Q: What surface does this minibinder cover on its target, a Brix domain-containing protein?

Target: MLISTSRKPSQKTRKFCKNLAYATDSTSVNRGKMNMRELLLKTIEVDEYNLAVVNEIKGNPSRISFYSNKGELLLTILIGVTLAKEKSNIAPSKLKLVSEVKELDVLSEILDLDLVDKAEDNYILVSKSDDSVARIHFINKFGDKREFQINVKKILEVTND

Starting binder: SEKEKAIRKLLIVAQMLNRIIEEVLGGSPEFRRLSPEEKRRTRRMAGRAAAALIRRMREVAAQ

Co-folded model of the target and the binder:
């Protein structure tokens, strides 16, 4: 997946994109002056099927919109984040998704991961939460749950005309 | 602008190339017999070739 942002992102948003890239074996690029067409072309140029665009509110990463490299909107989530100071230790070819939230199962397709019922290590966990729609945790190749996590506050309906 | 027109054309070509690759693979009995993991690996090989071609086209257009 290619990861980018709105224009002029905060340092917190830049750090989030770096954390997300390491956690998902994705590539983060600076938005610069690129419009959406240029981002989609860049996505194809780096051999990725999907693009994530992170938008912020008052300097906080607050929305992720996922697109195919054809420009189709696949998923939009409203988020809160807990950032980590340490790099993720994943085995990219063996990264899996475990999901308890059916509406987020599509993340396996977006991230090109196997969706499995259970894993011991090297997986992304989408779990139910009492105070939000979901919480996304990252378990490294040693089975350690990382501090980096994403709180999914809302899943927006996808409108494709 | 000429830059915006060039980017739009490259994107159309890039998306069309990827669609052609998907159609060629989808029409192949050999591909359809592959496991999901083998299908992903084969698509990534074709995608890398397409990406390299598009990068080269962009480089040539910038000369």
């Amino acid at each position: 997946m290619l990861i980018s942002t709105s224009r002029k992102p905060s340092q917190k948003t830049r750090k989030f994109c770096k954390n997300l890239a390491y956690a998902t074996d994705s590539t983060s690029v600076n938005r610069g002056k690129m419009n959406m067409r240029e981002l989609l072309l860049k996505t194809i140029e780096v051999d990725e099927y999907n693009l994530a665009v992170v938008n912020e509110i008052k300097g906080n990463p607050s929305r992720i919109s996922f697109y195919s490299n054809k420009g189709e909107l696949l998923l939009t989530i409203l988020i809160g984040v807990t950032l980590a100071k340490e790099k993720s230790n994943i085995a990219p070819s063996k990264l899996k998704l475990v999901s308890e939230v059916k509406e987020l199962d599509v993340l396996s397709e977006i991230l090109d991961l196997d969706l499995v019922d259970k894993a011991e290590d090297n997986y992304i966990l989408v779990s139910k939460s009492d105070d939000s729609v979901a919480r996304i945790h990252f378990i490294n190749k040693f089975g350690d749950k990382r501090e980096f996590q994403i709180n999914v506050k809302k899943i927006l309906e996808v409108t494709n005309d | 602008s000429e830059k915006e027109k060039a980017i739009r054309k490259l994107l159309i070509v890039a998306q069309m190339l990827n669609r052609i690759i998907e159609e060629v693979l989808g029409g192949s009995p050999e591909f359809r017999r592959l496991s999901p993991e083998e299908k992903r690996r084969t698509r990534r090989m074709a995608g890398r070739a397409a990406a390299a071609l598009i990068r080269r086209m962009r480089e040539v257009a910038a000369q």

A: It covers a helical stretch of the target, R37 to E45, and loops bearing D47, Y49, N69 to G71 and D112 to D114. All structures and mutation effects here are inferred from computational predictions, not measured. Each mutant is built on the running best, initially the starting binder, and only improvements carry forward.

Q: Gain, loss or no change from Q15I in binder helix 1 with R48H in helix 3?

A: A large predicted loss. Q15 hydrogen-bonds to the backbone of target N69 and lies against K70, while R48 meets target D47 through packing and a backbone hydrogen bond. The mutant has no reliable placement, so its contacts are unknown, and neither mutation can be singled out.

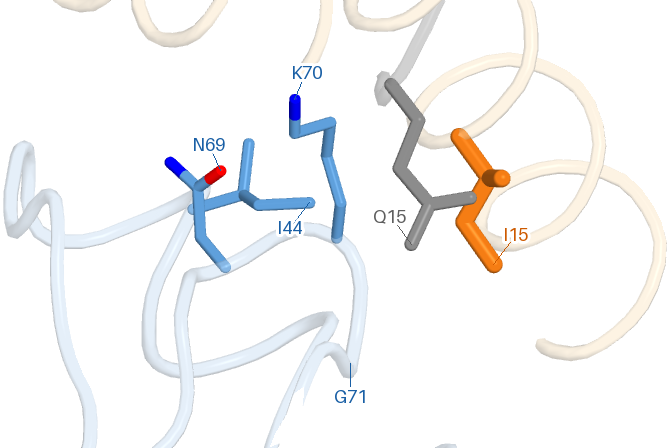
Q15I is shown with the old side chain gray, the new one orange, and target I44, N69, K70 and G71 blue. Here and below, any dashes link polar atoms that lie close in one sampled model; the text goes by what most predictions agree on, which may be fewer bonds.

Q: Should R40F with R44L, both in helix 3, count as a downgrade?

A: Yes, a steep predicted downgrade, with no dependable pose. Both arginines form salt bridges to target D112, and R40 also to D114. Hydrophobic replacements cannot pair with that acidic loop, a likely cause.

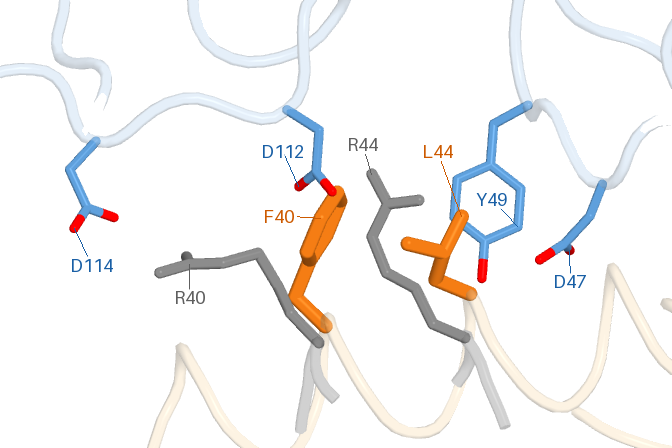
R40F and R44L are laid onto the earlier pose beside target D47, Y49, D112 and D114.

Q: Is L11V with Q15G, both in helix 1, an improvement?

A: No, a long step backward in the prediction. L11 nestles against target R37, L40 and L41. Valine is shorter, and glycine removes the side chain lying against target K70, so lost packing may explain why no clear pose emerges.

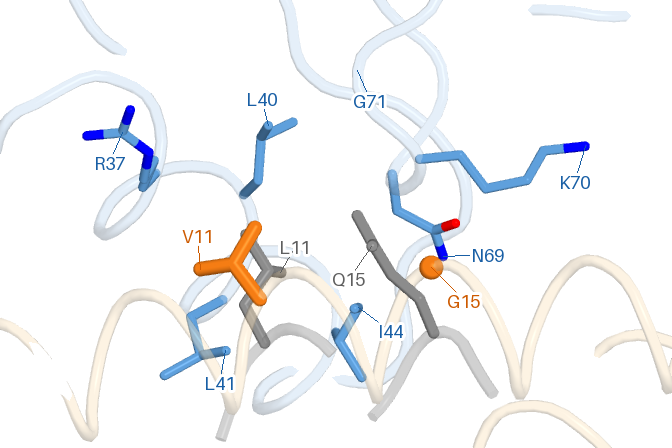
L11V and Q15G appear with target R37, L40, L41, N69 and K70.

Q: Gain, loss or no change from Q15W with R40K?

A: Essentially no predicted change, so neither is kept. W15 preserves the hydrogen bond to target N69's backbone and the packing against K70. K40 retains the salt bridge to target D112 but not D114. Binder R43 and R48 lose their backbone hydrogen bonds with target Y49 and D47. Both mutations may be tolerated, or their effects may cancel.

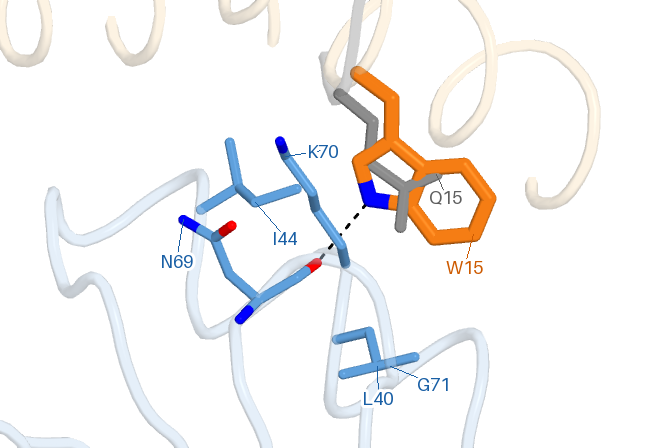
Q15W appears with target L40, I44, N69, K70 and G71.

Q: Is I7W in helix 1 with R55K in helix 3 a downgrade?

A: Yes, a severe one as modelled, leaving the placement uncertain. I7 rests against target E38, while R55 lies along target E45 and hydrogen-bonds to its backbone. Tryptophan may be too bulky, or lysine may lack arginine's reach.

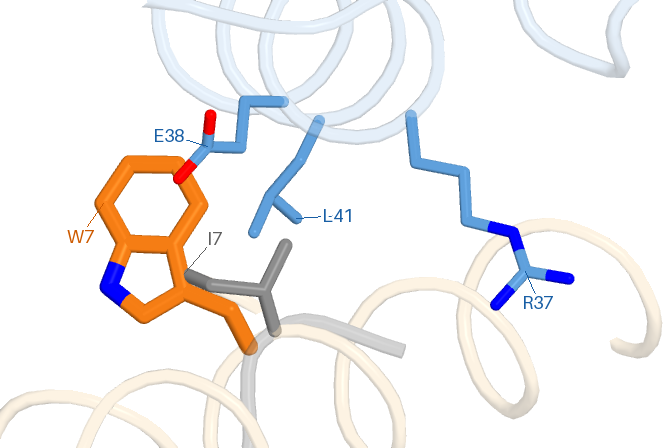
I7W appears with target R37, E38 and L41.

Q: Does L11R with E22Y, both in helix 1, improve on the running best?

A: No, it is predicted to be far worse, with no settled pose. Binder E22 has no consistent target contact here, so suspicion falls on L11R, which would put a charge against the hydrophobic target residues L40 and L41.

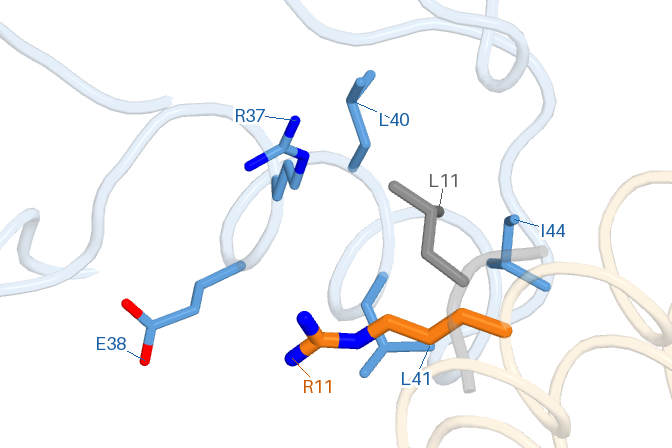
L11R is laid onto the earlier pose beside target R37, L40 and L41.

Q: Gain, loss or no change from G47Y with R58A, in helix 3?

A: A heavy computed loss, without a trustworthy pose. Binder G47 only grazes target D47, and a tyrosine may not fit there. Alanine also removes R58's packing and salt bridge with target E45. Either could be responsible.

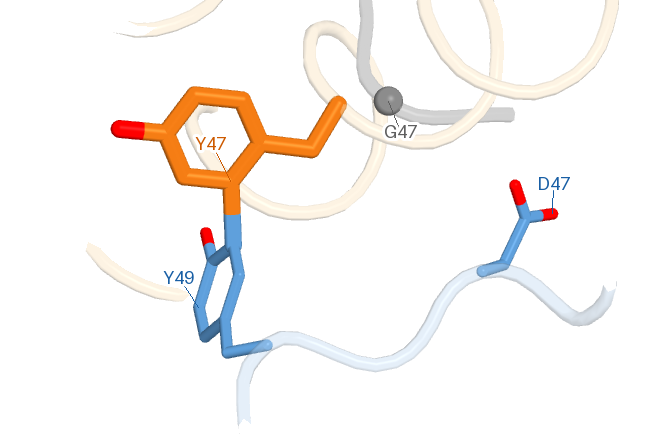
G47Y appears with target D47 and Y49.

Q: Should L10K, in helix 1, be considered a downgrade?

A: Yes, a plain predicted downgrade, and the placement becomes uncertain. L10 sits against target L41, and a charged lysine is probably a poorer partner for that greasy side chain.

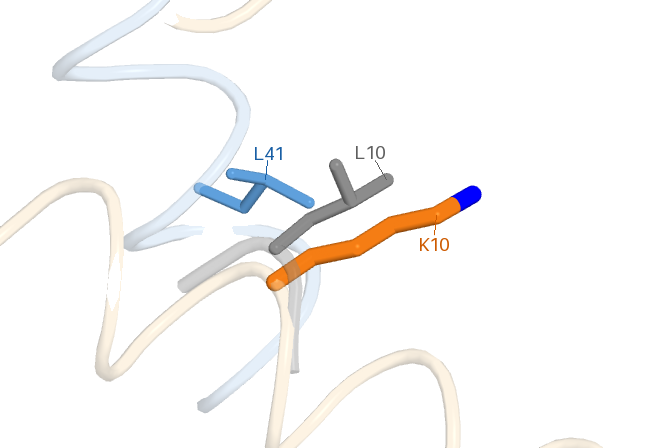
L10K appears with target L41.

Q: Is L11E with R55E an improvement?

A: No, a major predicted setback, with no clear pose. E11 would bring a charge to target L40 and L41, where leucine packs. E55 would face target E45 with a like charge, replacing arginine's hydrogen bond. Both plausibly hurt.

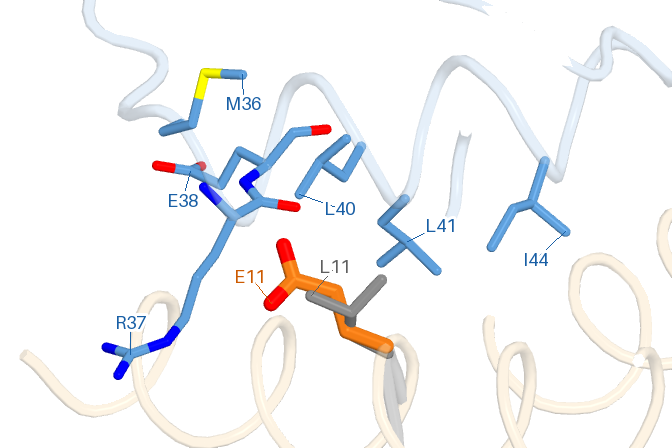
L11E is laid onto the earlier pose beside target R37, L40 and L41.

Q: Gain, loss or no change from L11V alone?

A: A large predicted loss, so this mutation suffices to unsettle the pose without Q15G. Valine is still hydrophobic, which suggests that leucine's length and shape matter for reaching target R37, L40 and L41. Valine also suits helices less well.

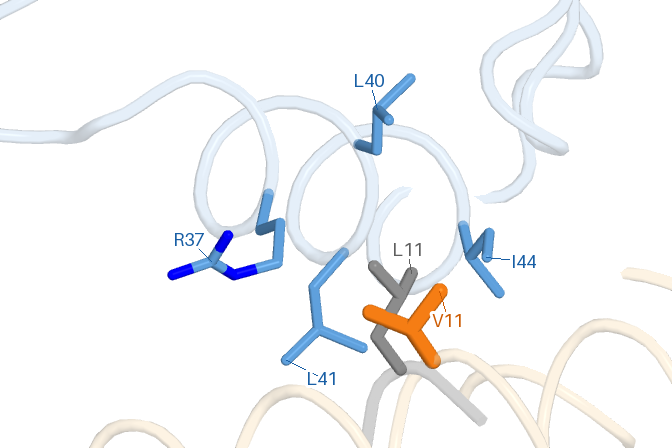
L11V appears with target R37, L40, L41 and I44.

Q: Would A51L, in helix 3, be a downgrade?

A: Yes, a sharp one in the prediction, with no reliable placement. A51's small methyl group fits against target E45 and D47, and leucine probably needs more room than is available.

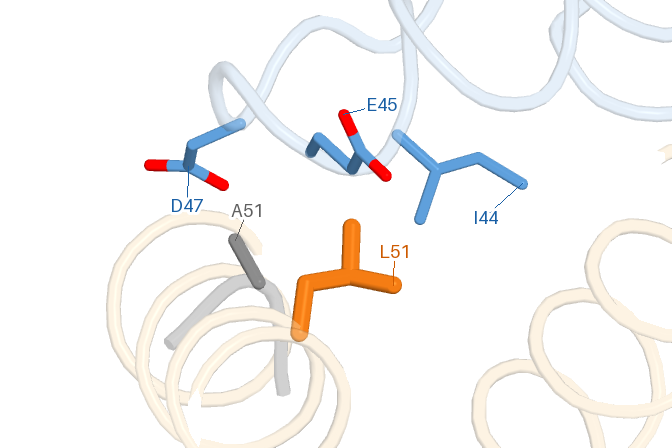
A51L is laid onto the earlier pose beside target I44, E45 and D47.

Q: Is L11K with Q15Y better than the running best?

A: No, it is computed to be much worse, its pose unresolved. Lysine replaces the leucine against target L40 and L41, and tyrosine replaces the glutamine at target N69 and K70. Since an earlier mutant tolerates an aromatic W15, L11K is the likelier cause.

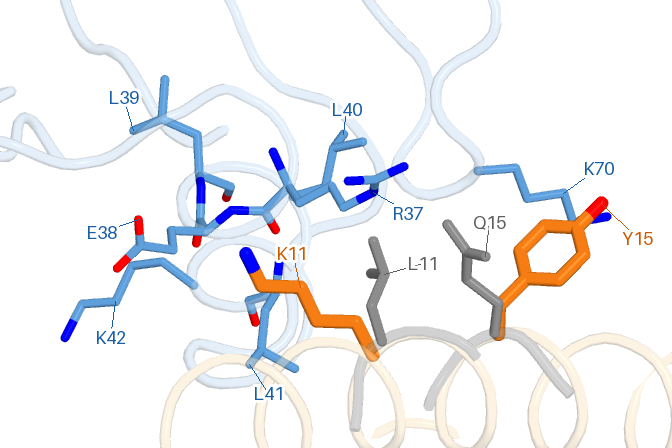
Q15Y and L11K are laid onto the earlier pose beside target R37, L40, L41 and K70.

Q: Gain, loss or no change from R44I with R48K?

A: A large modelled loss. Isoleucine cannot keep R44's salt bridge to target D112, and lysine may fit target D47 less well than R48 does. With no dependable pose and both changed together, their shares are unclear.

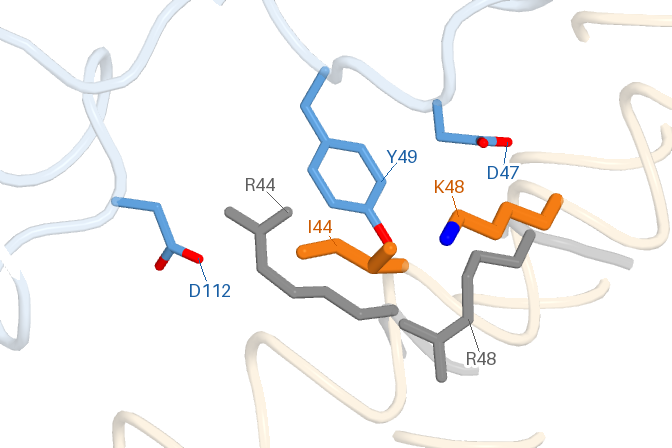
R44I and R48K appear with target D47, Y49 and D112.

Q: Should A14G, in helix 1, count as a downgrade?

A: No, a predicted upgrade, and it becomes the running best. A14 presses against target I44, whereas G14 only brushes it. Binder R40 loses its salt bridge to target D112, and R48 its packing against target D47. These contacts do not explain the gain.

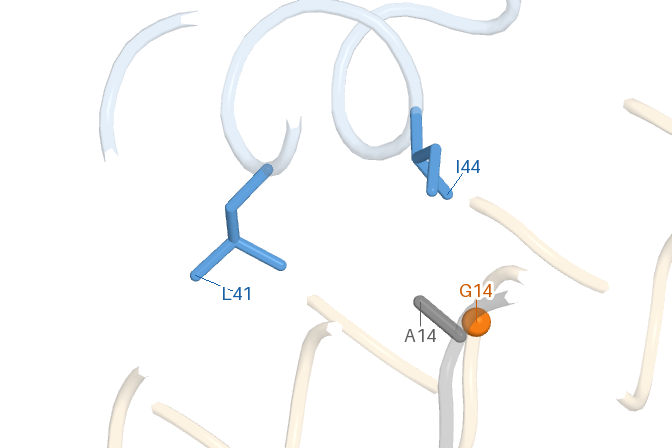
A14G appears with target L41 and I44.

Q: Is N18H in helix 1 with P36K in helix 3 an improvement?

A: Yes, a large predicted improvement, and both join A14G in the running best. N18 scarcely reaches target I44 and N69, whereas H18 settles against I44, Y49 and N69 and hydrogen-bonds to N69. Position 36 only skims target D114 before and after. Binder R40 regains its salt bridge to target D112 and hydrogen-bonds to that backbone, and binder G47 gains a backbone hydrogen bond with target Y49. Binder I7 loses packing against target R37, and binder R44 a salt bridge to target E48. Histidine's polar ring seems well suited to this partly hydrophobic site, though neither mutation is tested alone.

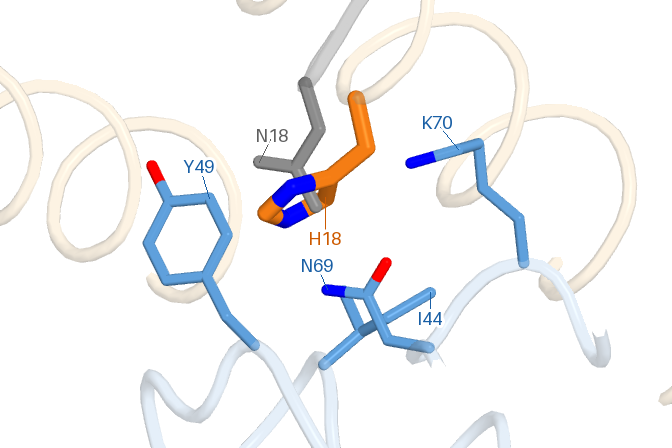
N18H appears with target I44, Y49, N69 and K70.

Q: Gain, loss or no change from R43D, in helix 3?

A: A big predicted loss, with no convincing pose. R43 lies against target Y49 and shares a backbone hydrogen bond with it. Aspartate may be too short for that packing, and adds negative charge facing a largely acidic surface.

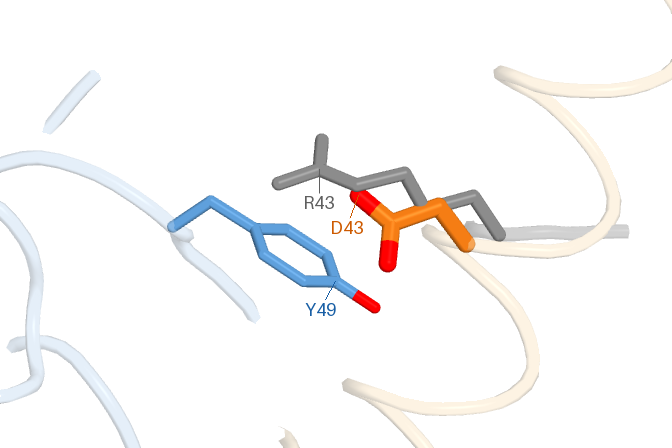
R43D is laid onto the earlier pose beside target Y49.

Q: Is L11T with R58K a downgrade?

A: Yes, a severe computed downgrade, and the placement is uncertain. Threonine is short and branched like valine, so it probably fits target R37, L40 and L41 poorly. Lysine keeps R58's charge but may not reproduce its salt bridge to target E45.

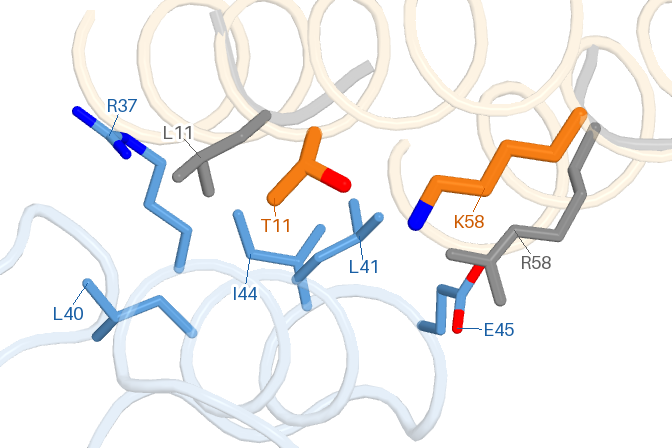
L11T and R58K are laid onto the earlier pose beside target R37, L40, L41 and E45.

Q: Does R44L alone improve on the running best?

A: No, a predicted step backward. The salt bridge to target D112 disappears, and L44 merely grazes target D47. Binder R58 gains packing against target E45, but R40's hydrogen bond to the D112 backbone goes, as do R43's packing and G47's hydrogen bond with target Y49. R44 may help seat this part of helix 3.

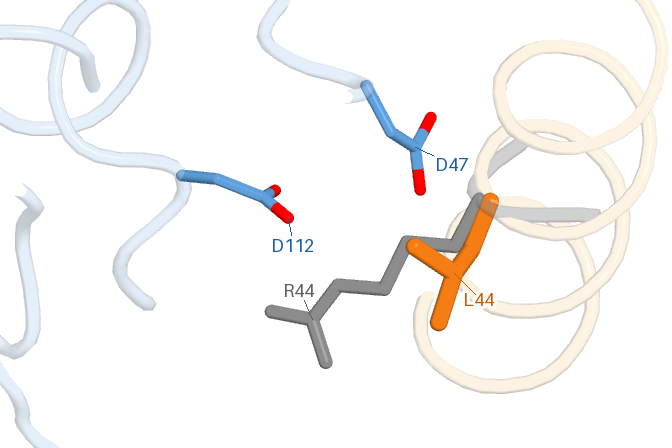
R44L appears with target D47 and D112.

Q: Which design comes out best overall?

A: The one carrying A14G, N18H and P36K, predicted to be far better than the start, with a confidently modelled interface.

Final binder: SEKEKAIRKLLIVGQMLHRIIEEVLGGSPEFRRLSKEEKRRTRRMAGRAAAALIRRMREVAAQ

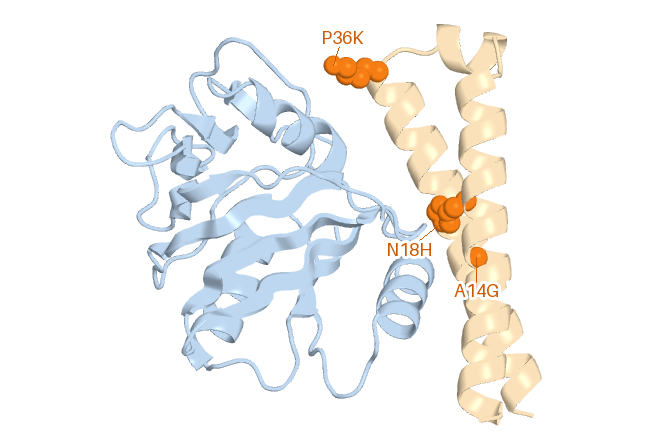
The final complex shows the target in pale blue and the binder in pale orange, with side chains that differ from the start as orange spheres.

Q: What does this target want from a binder?

A: On helix 1, the predictions favor leucine at 10 and especially 11, against the target's hydrophobic patch around L41. They favor glycine at 14, for unclear reasons, and histidine at 18, introduced alongside K36, to span target I44, Y49 and N69. Binder Q15, R19 and E22 engage target K70 in the final design.

On helix 3, they favor keeping arginines along the acidic surface: R40 and R44 at target D112, R48 at D47, and R55 and R58 at E45, with R43 against Y49. Only R43 and R44 are tested singly. Position 51, and perhaps 47, should stay small.

The predictions argue against charge on the leucine patch, a shorter side chain at 11, bulk at 51, and swapping those arginines for acidic or hydrophobic residues.